User: The target is a PsbP C-terminal domain-containing protein from Flavobacterium: MPLRFLFLAFIISFSAQAQISVSYSEKQDKTILFYKVKGIDSVKIPGKWDEDVRDLTKAFYLKKDDKHIAFRIDPKKKKYATDCLKSYVSDKTKSLKSWKYDLLSTDGSTYQLYKVTSERHPDFNQVAILACRGEYTYNIIAYGPADDAAKSQFLIDLFQQITP

The starting design is a 73-residue minibinder: QTPDEIVKEVALSDKPVVQRFFRFVVRQNKKVRDEYIDALKRLYKKSKGGLKEKTAHIIEVLLAAFLFLTGEN

The two are predicted to dock like this:
Amino acid sequence: MPLRFLFLAFIISFSAQAQISVSYSEKQDKTILFYKVKGIDSVKIPGKWDEDVRDLTKAFYLKKDDKHIAFRIDPKKKKYATDCLKSYVSDKTKSLKSWKYDLLSTDGSTYQLYKVTSERHPDFNQVAILACRGEYTYNIIAYGPADDAAKSQFLIDLFQQITP
Amino acid sequence: QTPDEIVKEVALSDKPVVQRFFRFVVRQNKKVRDEYIDALKRLYKKSKGGLKEKTAHIIEVLLAAFLFLTGEN
């Protein structure tokens, strides 16, 4: 087959995979993330967010003013059925020799908020919210220039406003 | 070219270069991936403050991306 046909097939396939994954609804004043997981076609977050980067992981990297987040929701794993938050947090934090998770706060049952640093590089930090709600696990990381308190409050507020 | 030299170039680059770098590092074994992650953390310490907002930004997004991958193995 001539190289020209292979190139055209590649271009068509690439175009079909390059769908818009983030859009803004002026009517709702919400950013729509087209993030397919079982039971969810899209996720809506308040305000107008811009995509920071794409195609790094199966997460959305978003920015609005000084707020920068990496956002991911996954179906709850079967092994989390009895105590989802405890099991999920244990899985996400137990094997991270390069990362240090320090608990900042929790509501006791739904989320835990962490300062994420590194033992060898203590000046690096990000704030993460790890949560279980309904049939889903949430991992949202604030990585921009804001301080820990601002990142913490923002992540809690965001998590409480999003659905599922 | 050392991991420190590579991450310095990547932190000054546009988003397609950042994406290609991430895909390259993800395909490496754990030891090599950890070397690049450590290089990013070293550069982050050096690039904080002053007029280095772009460099810090790129490093922050890469470290967040690598954080999602840790613990999934």
């Amino acid at each position: 087959m001539p190289l020209r046909f292979l190139f055209l097939a590649f271009i068509i396939s690439f175009s079909a995979q390059a769908q818009i994954s983030v859009s803004y609804s002026e009517k709702q004043d919400k950013t729509i993330l087209f993030y397919k997981v079982k039971g969810i076609d899209s996720v809506k977050i308040p305000g107008k967010w811009d995509e920071d980067v794409r195609d790094l992981t199966k997460a959305f990297y978003l920015k609005k003013d000084d707020k920068h987040i990496a956002f991911r929701i996954d179906p709850k794993k079967k092994k989390y059925a009895t105590d989802c938050l405890k099991s999920y947090v244990s899985d996400k934090t137990k094997s991270l020799k390069s990362w240090k998770y320090d608990l900042l706060s929790t509501d006791g049952s739904t989320y835990q908020l962490y300062k994420v640093t590194s033992e060898r590089h203590p000046d690096f930090n990000q704030v993460a919210i790890l949560a279980c709600r309904g049939e889903y696990t949430y991992n949202i990381i604030a990585y921009g220039p804001a301080d820990d308190a601002a990142k913490s409050q923002f992540l809690i507020d965001l998590f409480q406003q999003i659905t599922p | 070219q050392t991991p420190d030299e590579i991450v310095k170039e990547v932190a000054l680059s546009d988003k397609p270069v950042v994406q290609r770098f991430f895909r390259f590092v993800v395909r490496q074994n754990k030891k090599v991936r950890d070397e690049y992650i450590d290089a990013l953390k070293r550069l982050y310490k050096k690039s904080k403050g002053g007029l280095k907002e772009k460099t810090a930004h790129i490093i922050e997004v890469l470290l967040a991306a690598f954080l999602f991958l840790t613990g999934e193995n």

Where do they meet?

Model: Binder helix 4 lies against target strands carrying Y61, W99 and I141, and loops carrying V53, L56, F124 and Y143. Helix 2 meets the target loop from D52 to T57, while helix 3 reaches target R120 and H121. All structures and binding effects here come from computation, not measurement.

User: What does the candidate with E60K and A65V do?

Model: Both mutations are in helix 4. E60 rests on target Y143 and hydrogen-bonds through its backbone to target Q126, while A65 touches target L56 and Y61. The modelled interaction gets stronger, so this becomes the baseline, the design that further mutations build on. The binder shifts, K60 meets target F124, and V65 keeps alanine's partners. Valine may fill that space better, but neither mutation can be credited alone.

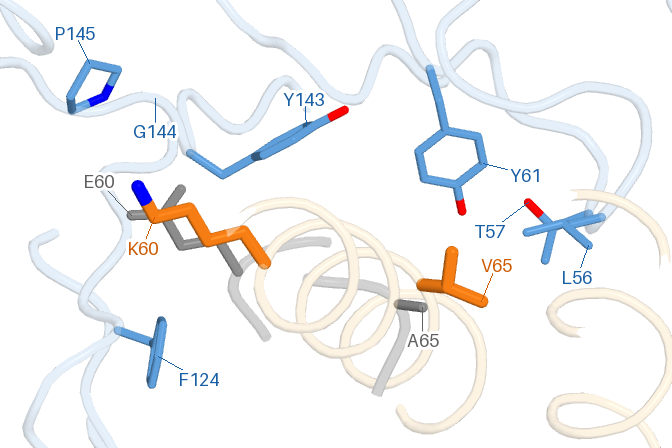
E60K and A65V near target L56, Y61, F124 and Y143, with old side chains gray, new ones orange and target residues blue. Only one of the repeated predictions is pictured each time, with dashes for its possible hydrogen bonds; the text counts only contacts that most of the models share.

User: What about L63F?

Model: L63, in helix 4, sits against target W99, H121 and F124. Phenylalanine strengthens the modelled interaction and is carried forward. It touches the same three residues, and binder K60 gains a backbone hydrogen bond to target Q126. A broad ring probably fits this aromatic cluster better than leucine.

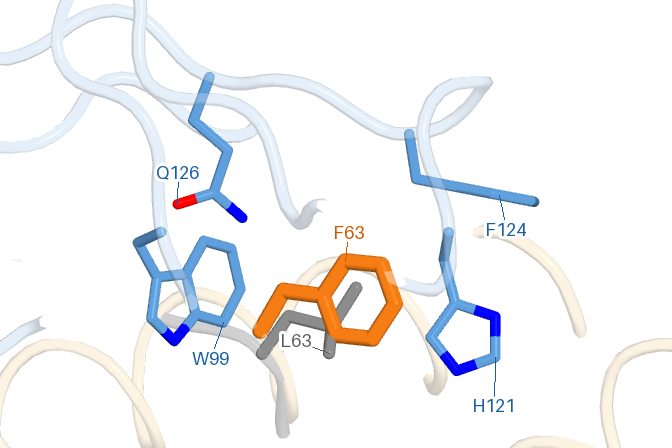
L63F beside target W99, H121 and F124.

User: And I59R, A64S and V65W together?

Model: Along helix 4, I59 touches target F124, A64 touches target Y143, and V65 touches target L56 and Y61. The modelled interaction gets much weaker, and the baseline stands. No reliable pose emerges. Added charge, polarity or bulk could each disturb this closely packed face.

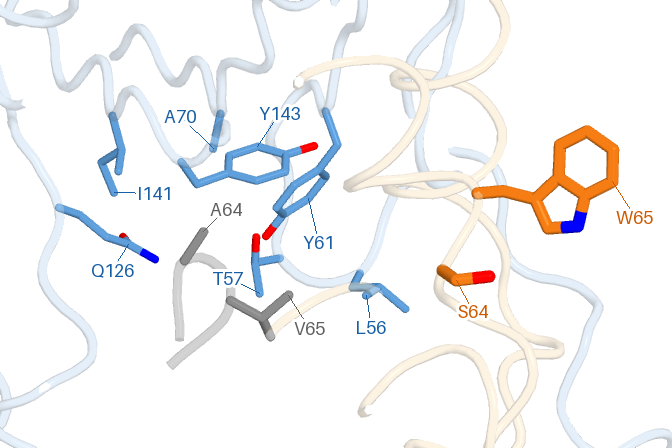
A64S and V65W laid onto the baseline pose, near target L56, Y61 and Y143.

User: How does R20Y fare?

Model: R20, in helix 2, contacts I11 in the target's hydrophobic N-terminal stretch. The modelled interaction is about the same, so arginine stays. Tyrosine reaches target F5, A9 and I12, suggesting that extra contact with this stretch is worth little.

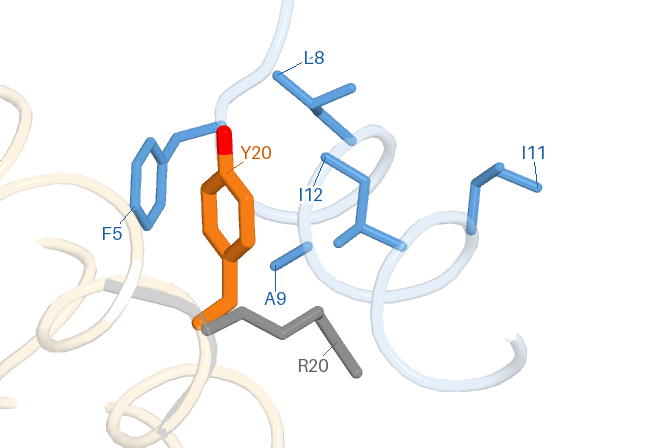
R20Y among target F5, A9, I11 and I12.

User: What happens with V61K?

Model: V61, in helix 4, nestles against target V53 and Y143. Lysine makes the modelled interaction much weaker and is dropped. It keeps both partners and forms a salt bridge with target D52, but binder H57 loses its hydrogen bond to that aspartate. The bridge probably cannot repay the cost of putting a long, charged side chain in a hydrophobic spot.

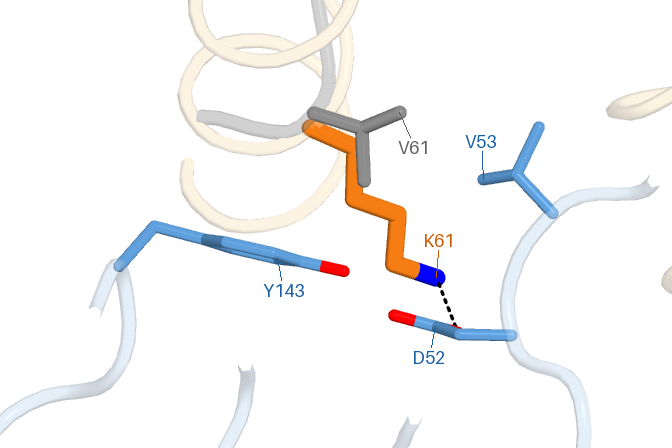
V61K with target D52, V53 and Y143.

User: What about D34Y with L69E?

Model: D34, in helix 3, forms a salt bridge with target R120, and L69, in the loop after helix 4, touches target T57. The modelled interaction weakens, so neither is kept. Y34 hydrogen-bonds to target S98, and E69 to target Y61 and the backbone from T57 to A59. However, the salt bridge goes, as does some packing against target V53 and L56. Those losses, plus the cost of stripping water from glutamate, may outweigh the new bonds.

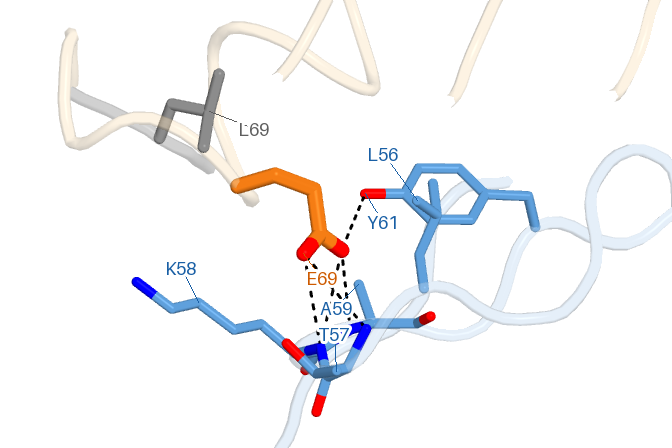
L69E beside target T57, K58, A59 and Y61.

User: And V10A with Q19G?

Model: V10, in helix 1, touches target F7. Q19, in helix 2, lies against target R54 and hydrogen-bonds to its backbone. This candidate has a weaker modelled interaction and is set aside. Neither replacement holds a lasting contact, and binder A64 loses target Y143. Glycine may also loosen the helix, though the two effects cannot be separated.

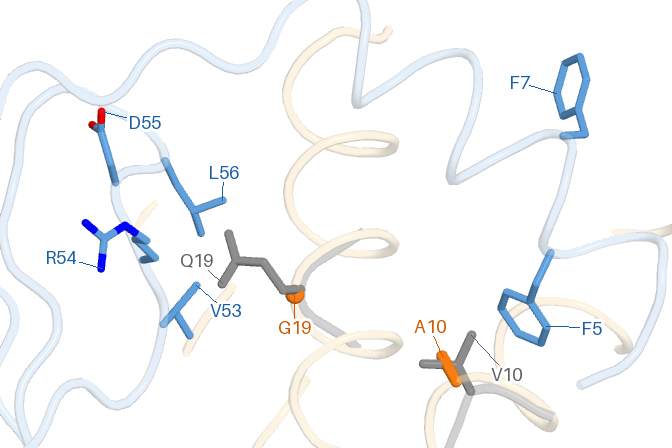
Q19G and V10A with target F7 and R54.

User: What does R27K do?

Model: R27, in helix 2, leans on target F14. The modelled interaction hardly changes, and the baseline is retained. Lysine only grazes target I11, while binder A64 trades target Y143 for I141. The contact with target F14 seems dispensable, at least when the positive charge remains.

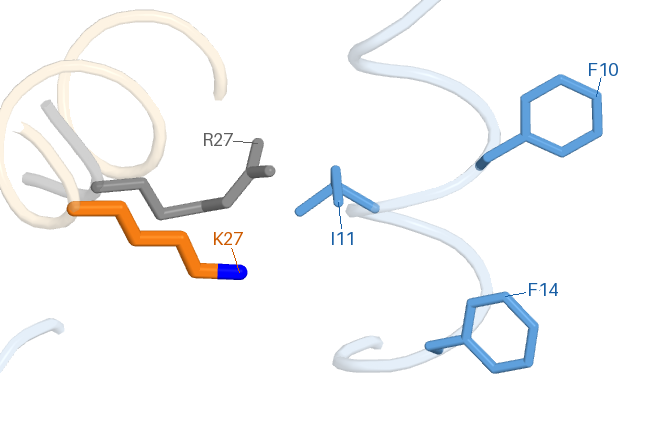
R27K near target F10, I11 and F14.

User: How about K60F?

Model: Binder K60 now rests on target Y143, with its backbone bonded to target Q126. The modelled interaction becomes much weaker, so lysine stays. The candidate cannot be placed with confidence, leaving no contacts to explain the result.

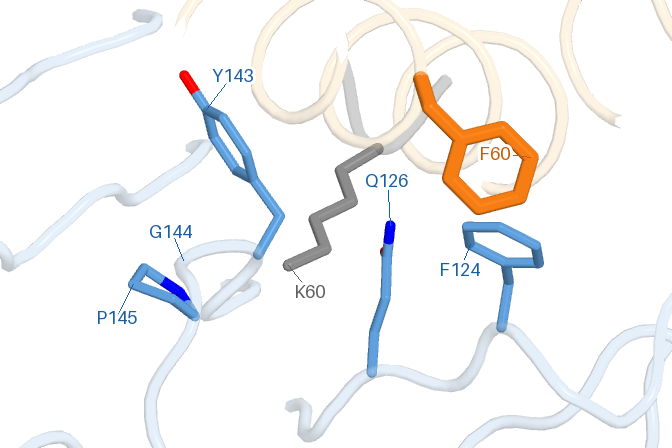
K60F laid onto the baseline pose, near target F124, Q126 and Y143.

User: What comes of F22V, R27M and V61A?

Model: In helix 2, F22 covers target V53 and L56, and R27 touches target F14. In helix 4, V61 meets target V53 and Y143. Together the mutations weaken the modelled interaction and are discarded. V22 reaches only target V53, M27 has no stable partner, and A61 just brushes the target. Shrinking two hydrophobic side chains plausibly leaves this patch underfilled, although neither change is isolated.

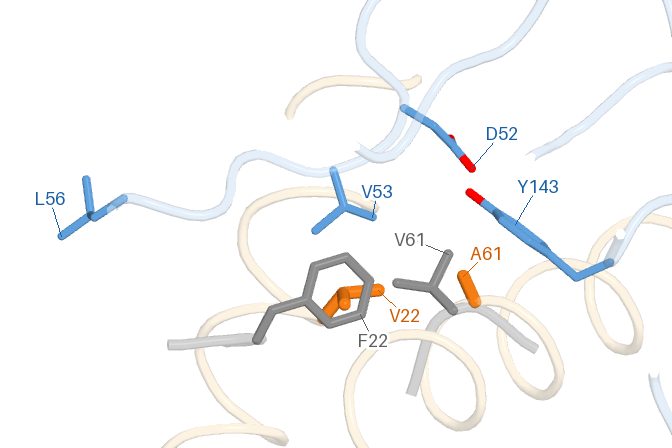
V61A and F22V around target V53, L56 and Y143.

User: And K15E with E72Q?

Model: K15, in helix 2, sits near the like-charged target K63, while E72, in the binder's tail, skims target R72. A much weaker modelled interaction results, and the baseline holds. E15 finds no steady partner, and Q72 still only skims target R72. The binder shifts and loses packing on target V53, R54 and L56, which may matter more than any repulsion relieved.

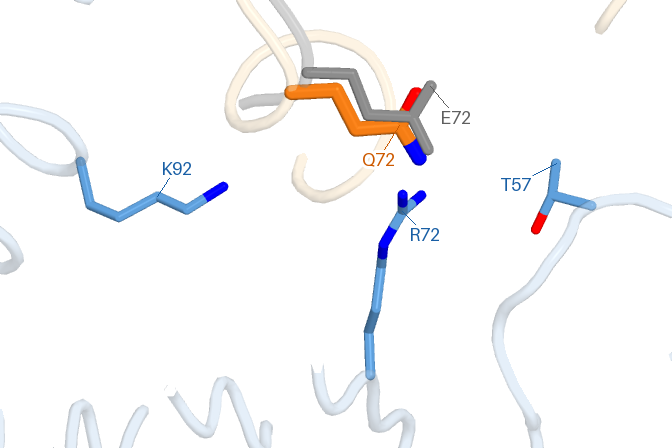
E72Q near target T57, R72 and K92.

User: What about R20Q?

Model: Binder R20 still touches target I11. With glutamine, the modelled interaction is essentially unchanged, and the mutation is not adopted. Q20 hydrogen-bonds to target Q17 and the pose shifts, giving binder R23 a salt bridge to target D55 while binder Q19 lets go of target R54. These exchanges may cancel, and position 20 appears tolerant.

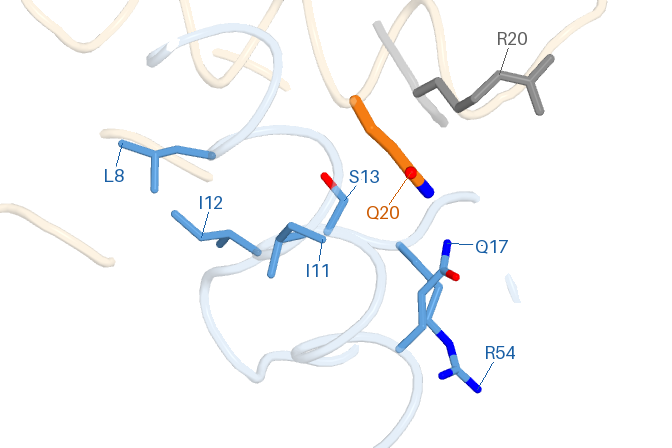
R20Q with target I11, Q17 and R54.

User: How do R27P and N73D fare?

Model: R27 contacts target F14, and N73, the binder's last residue, has no lasting contact. The modelled interaction is far weaker, so both are left behind. The binder adopts a different pose, with P27 against target D55 and D73 bonding to target S98 and R120. Proline lacks the backbone hydrogen a helix needs and may distort helix 2, but the aspartate could also contribute.

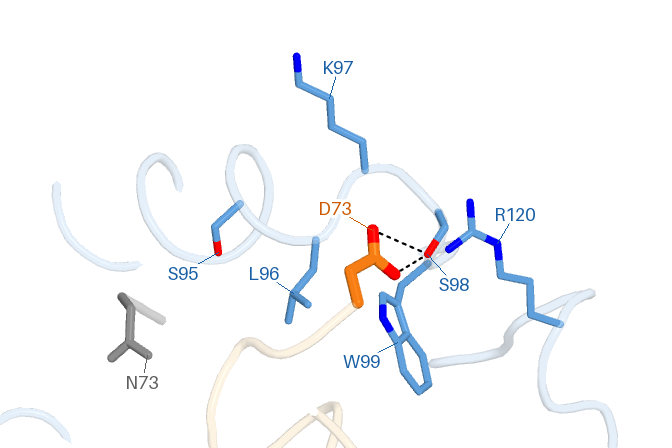
N73D near target L96, S98 and R120, with the old binder laid onto the new pose.

User: What happens with L67Q?

Model: L67, late in helix 4, lies against target W99, V116 and I141. The modelled interaction grows stronger, and Q67 joins the baseline. It packs against target L96, W99 and I141, hydrogen-bonds to target Y101, and bonds through its backbone to target K92. Glutamine likely suits this spot because its carbon stem preserves packing while its amide pairs with the tyrosine hydroxyl.

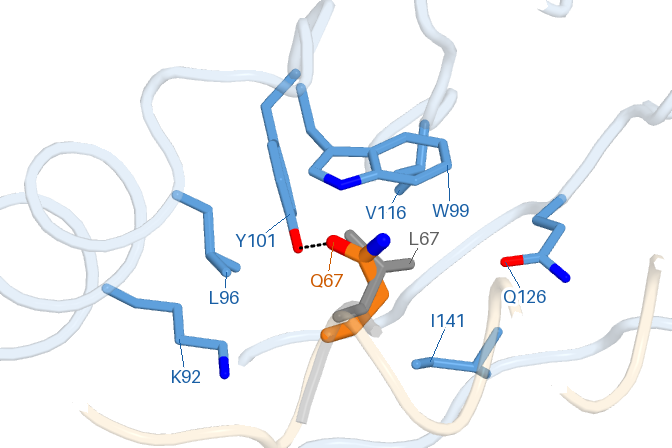
L67Q among target K92, L96, W99, Y101 and I141.

User: And A64E?

Model: A64, in helix 4, faces target Y143. Glutamate weakens the modelled interaction greatly and is not kept. There is no dependable pose to inspect, but a larger, charged side chain probably has neither room nor enough water here.

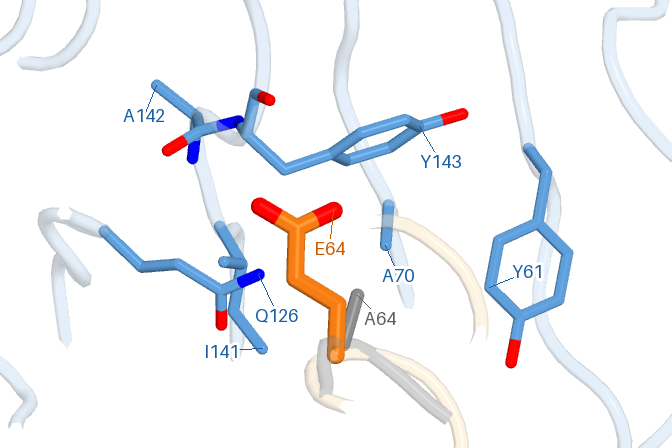
A64E laid onto the baseline pose, near target Y61, Q126, I141 and Y143.

User: What about K60F, V65S and E72N together?

Model: K60 touches target F124 and Y143, V65 touches target L56 and Y61, and E72 now has no steady partner. The modelled interaction gets stronger, and all three enter the baseline. F60 spreads over target F124, Y143, G144 and P145, with a backbone hydrogen bond to Q126. S65 hydrogen-bonds to target Y61, N72 grazes target S95, and binder K41 gains a salt bridge to target D123. Since K60F alone is strongly unfavorable in the earlier baseline, the ring's fit seems to depend on its company. Perhaps Q67 or the smaller S65 lets the helix settle to accommodate it.

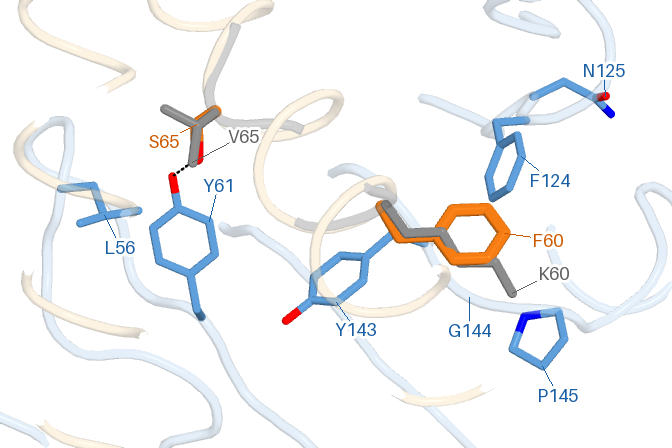
K60F and V65S with target Y61, F124, Y143, G144 and P145.

User: What does A64V do?

Model: Binder A64 sits on target Y143, its backbone bonded to target Q126. Valine leaves the modelled interaction much weaker, so alanine remains. No trustworthy pose is found, suggesting that even a modest hydrophobic branch is too bulky here.

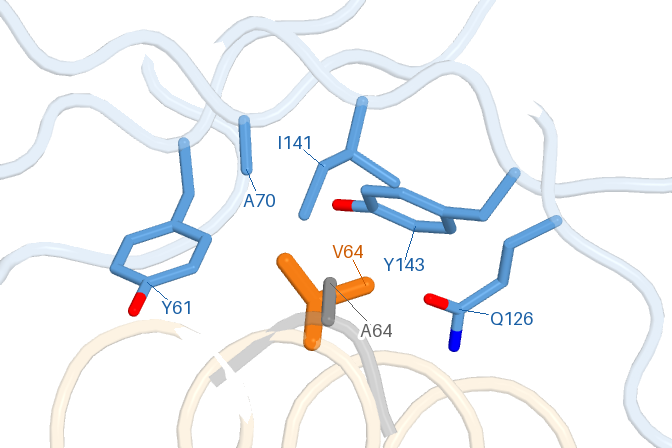
A64V laid onto the baseline pose, near target Q126, I141 and Y143.

User: Which design comes out best overall?

Model: It carries E60F, L63F, A65S, L67Q and E72N relative to the start. Its modelled interaction is much stronger, and its interface is confidently predicted.

Its sequence is: QTPDEIVKEVALSDKPVVQRFFRFVVRQNKKVRDEYIDALKRLYKKSKGGLKEKTAHIIFVLFASFQFLTGNN

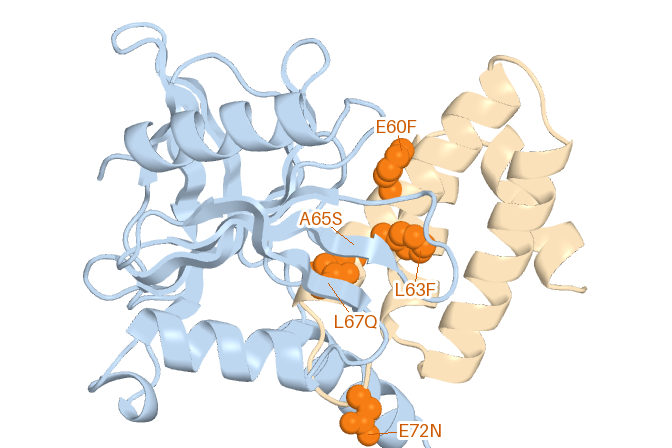
The final complex, with the target pale blue, the binder pale orange and side chains that differ from the start as orange spheres.

User: What does this target want from a binder?

Model: The predictions favor a closely seated helix 4, with alanine at 64, a compact hydrophobe such as valine at 61, and an aromatic ring at 63 against target W99, H121 and F124. They favor glutamine at 67, within reach of target Y101. Phenylalanine at 60 is favored only in combination, here with S65, Q67 and N72. Binder F68 packs against the target strands and helix 3 supplies salt bridges through D38 and K41, though no candidate tests those residues. On helix 2, Q19 and F22 appear worth keeping against the target loop from V53 to L56, judging from combined mutations.

The predictions argue against bulk or charge at binder position 64, lysine at 61 and, less certainly, tryptophan at 65 or glycine and proline within helix 2. Extra contacts with the target's N-terminal stretch offer little, and new polar bonds seem to help only when the central hydrophobic packing is preserved.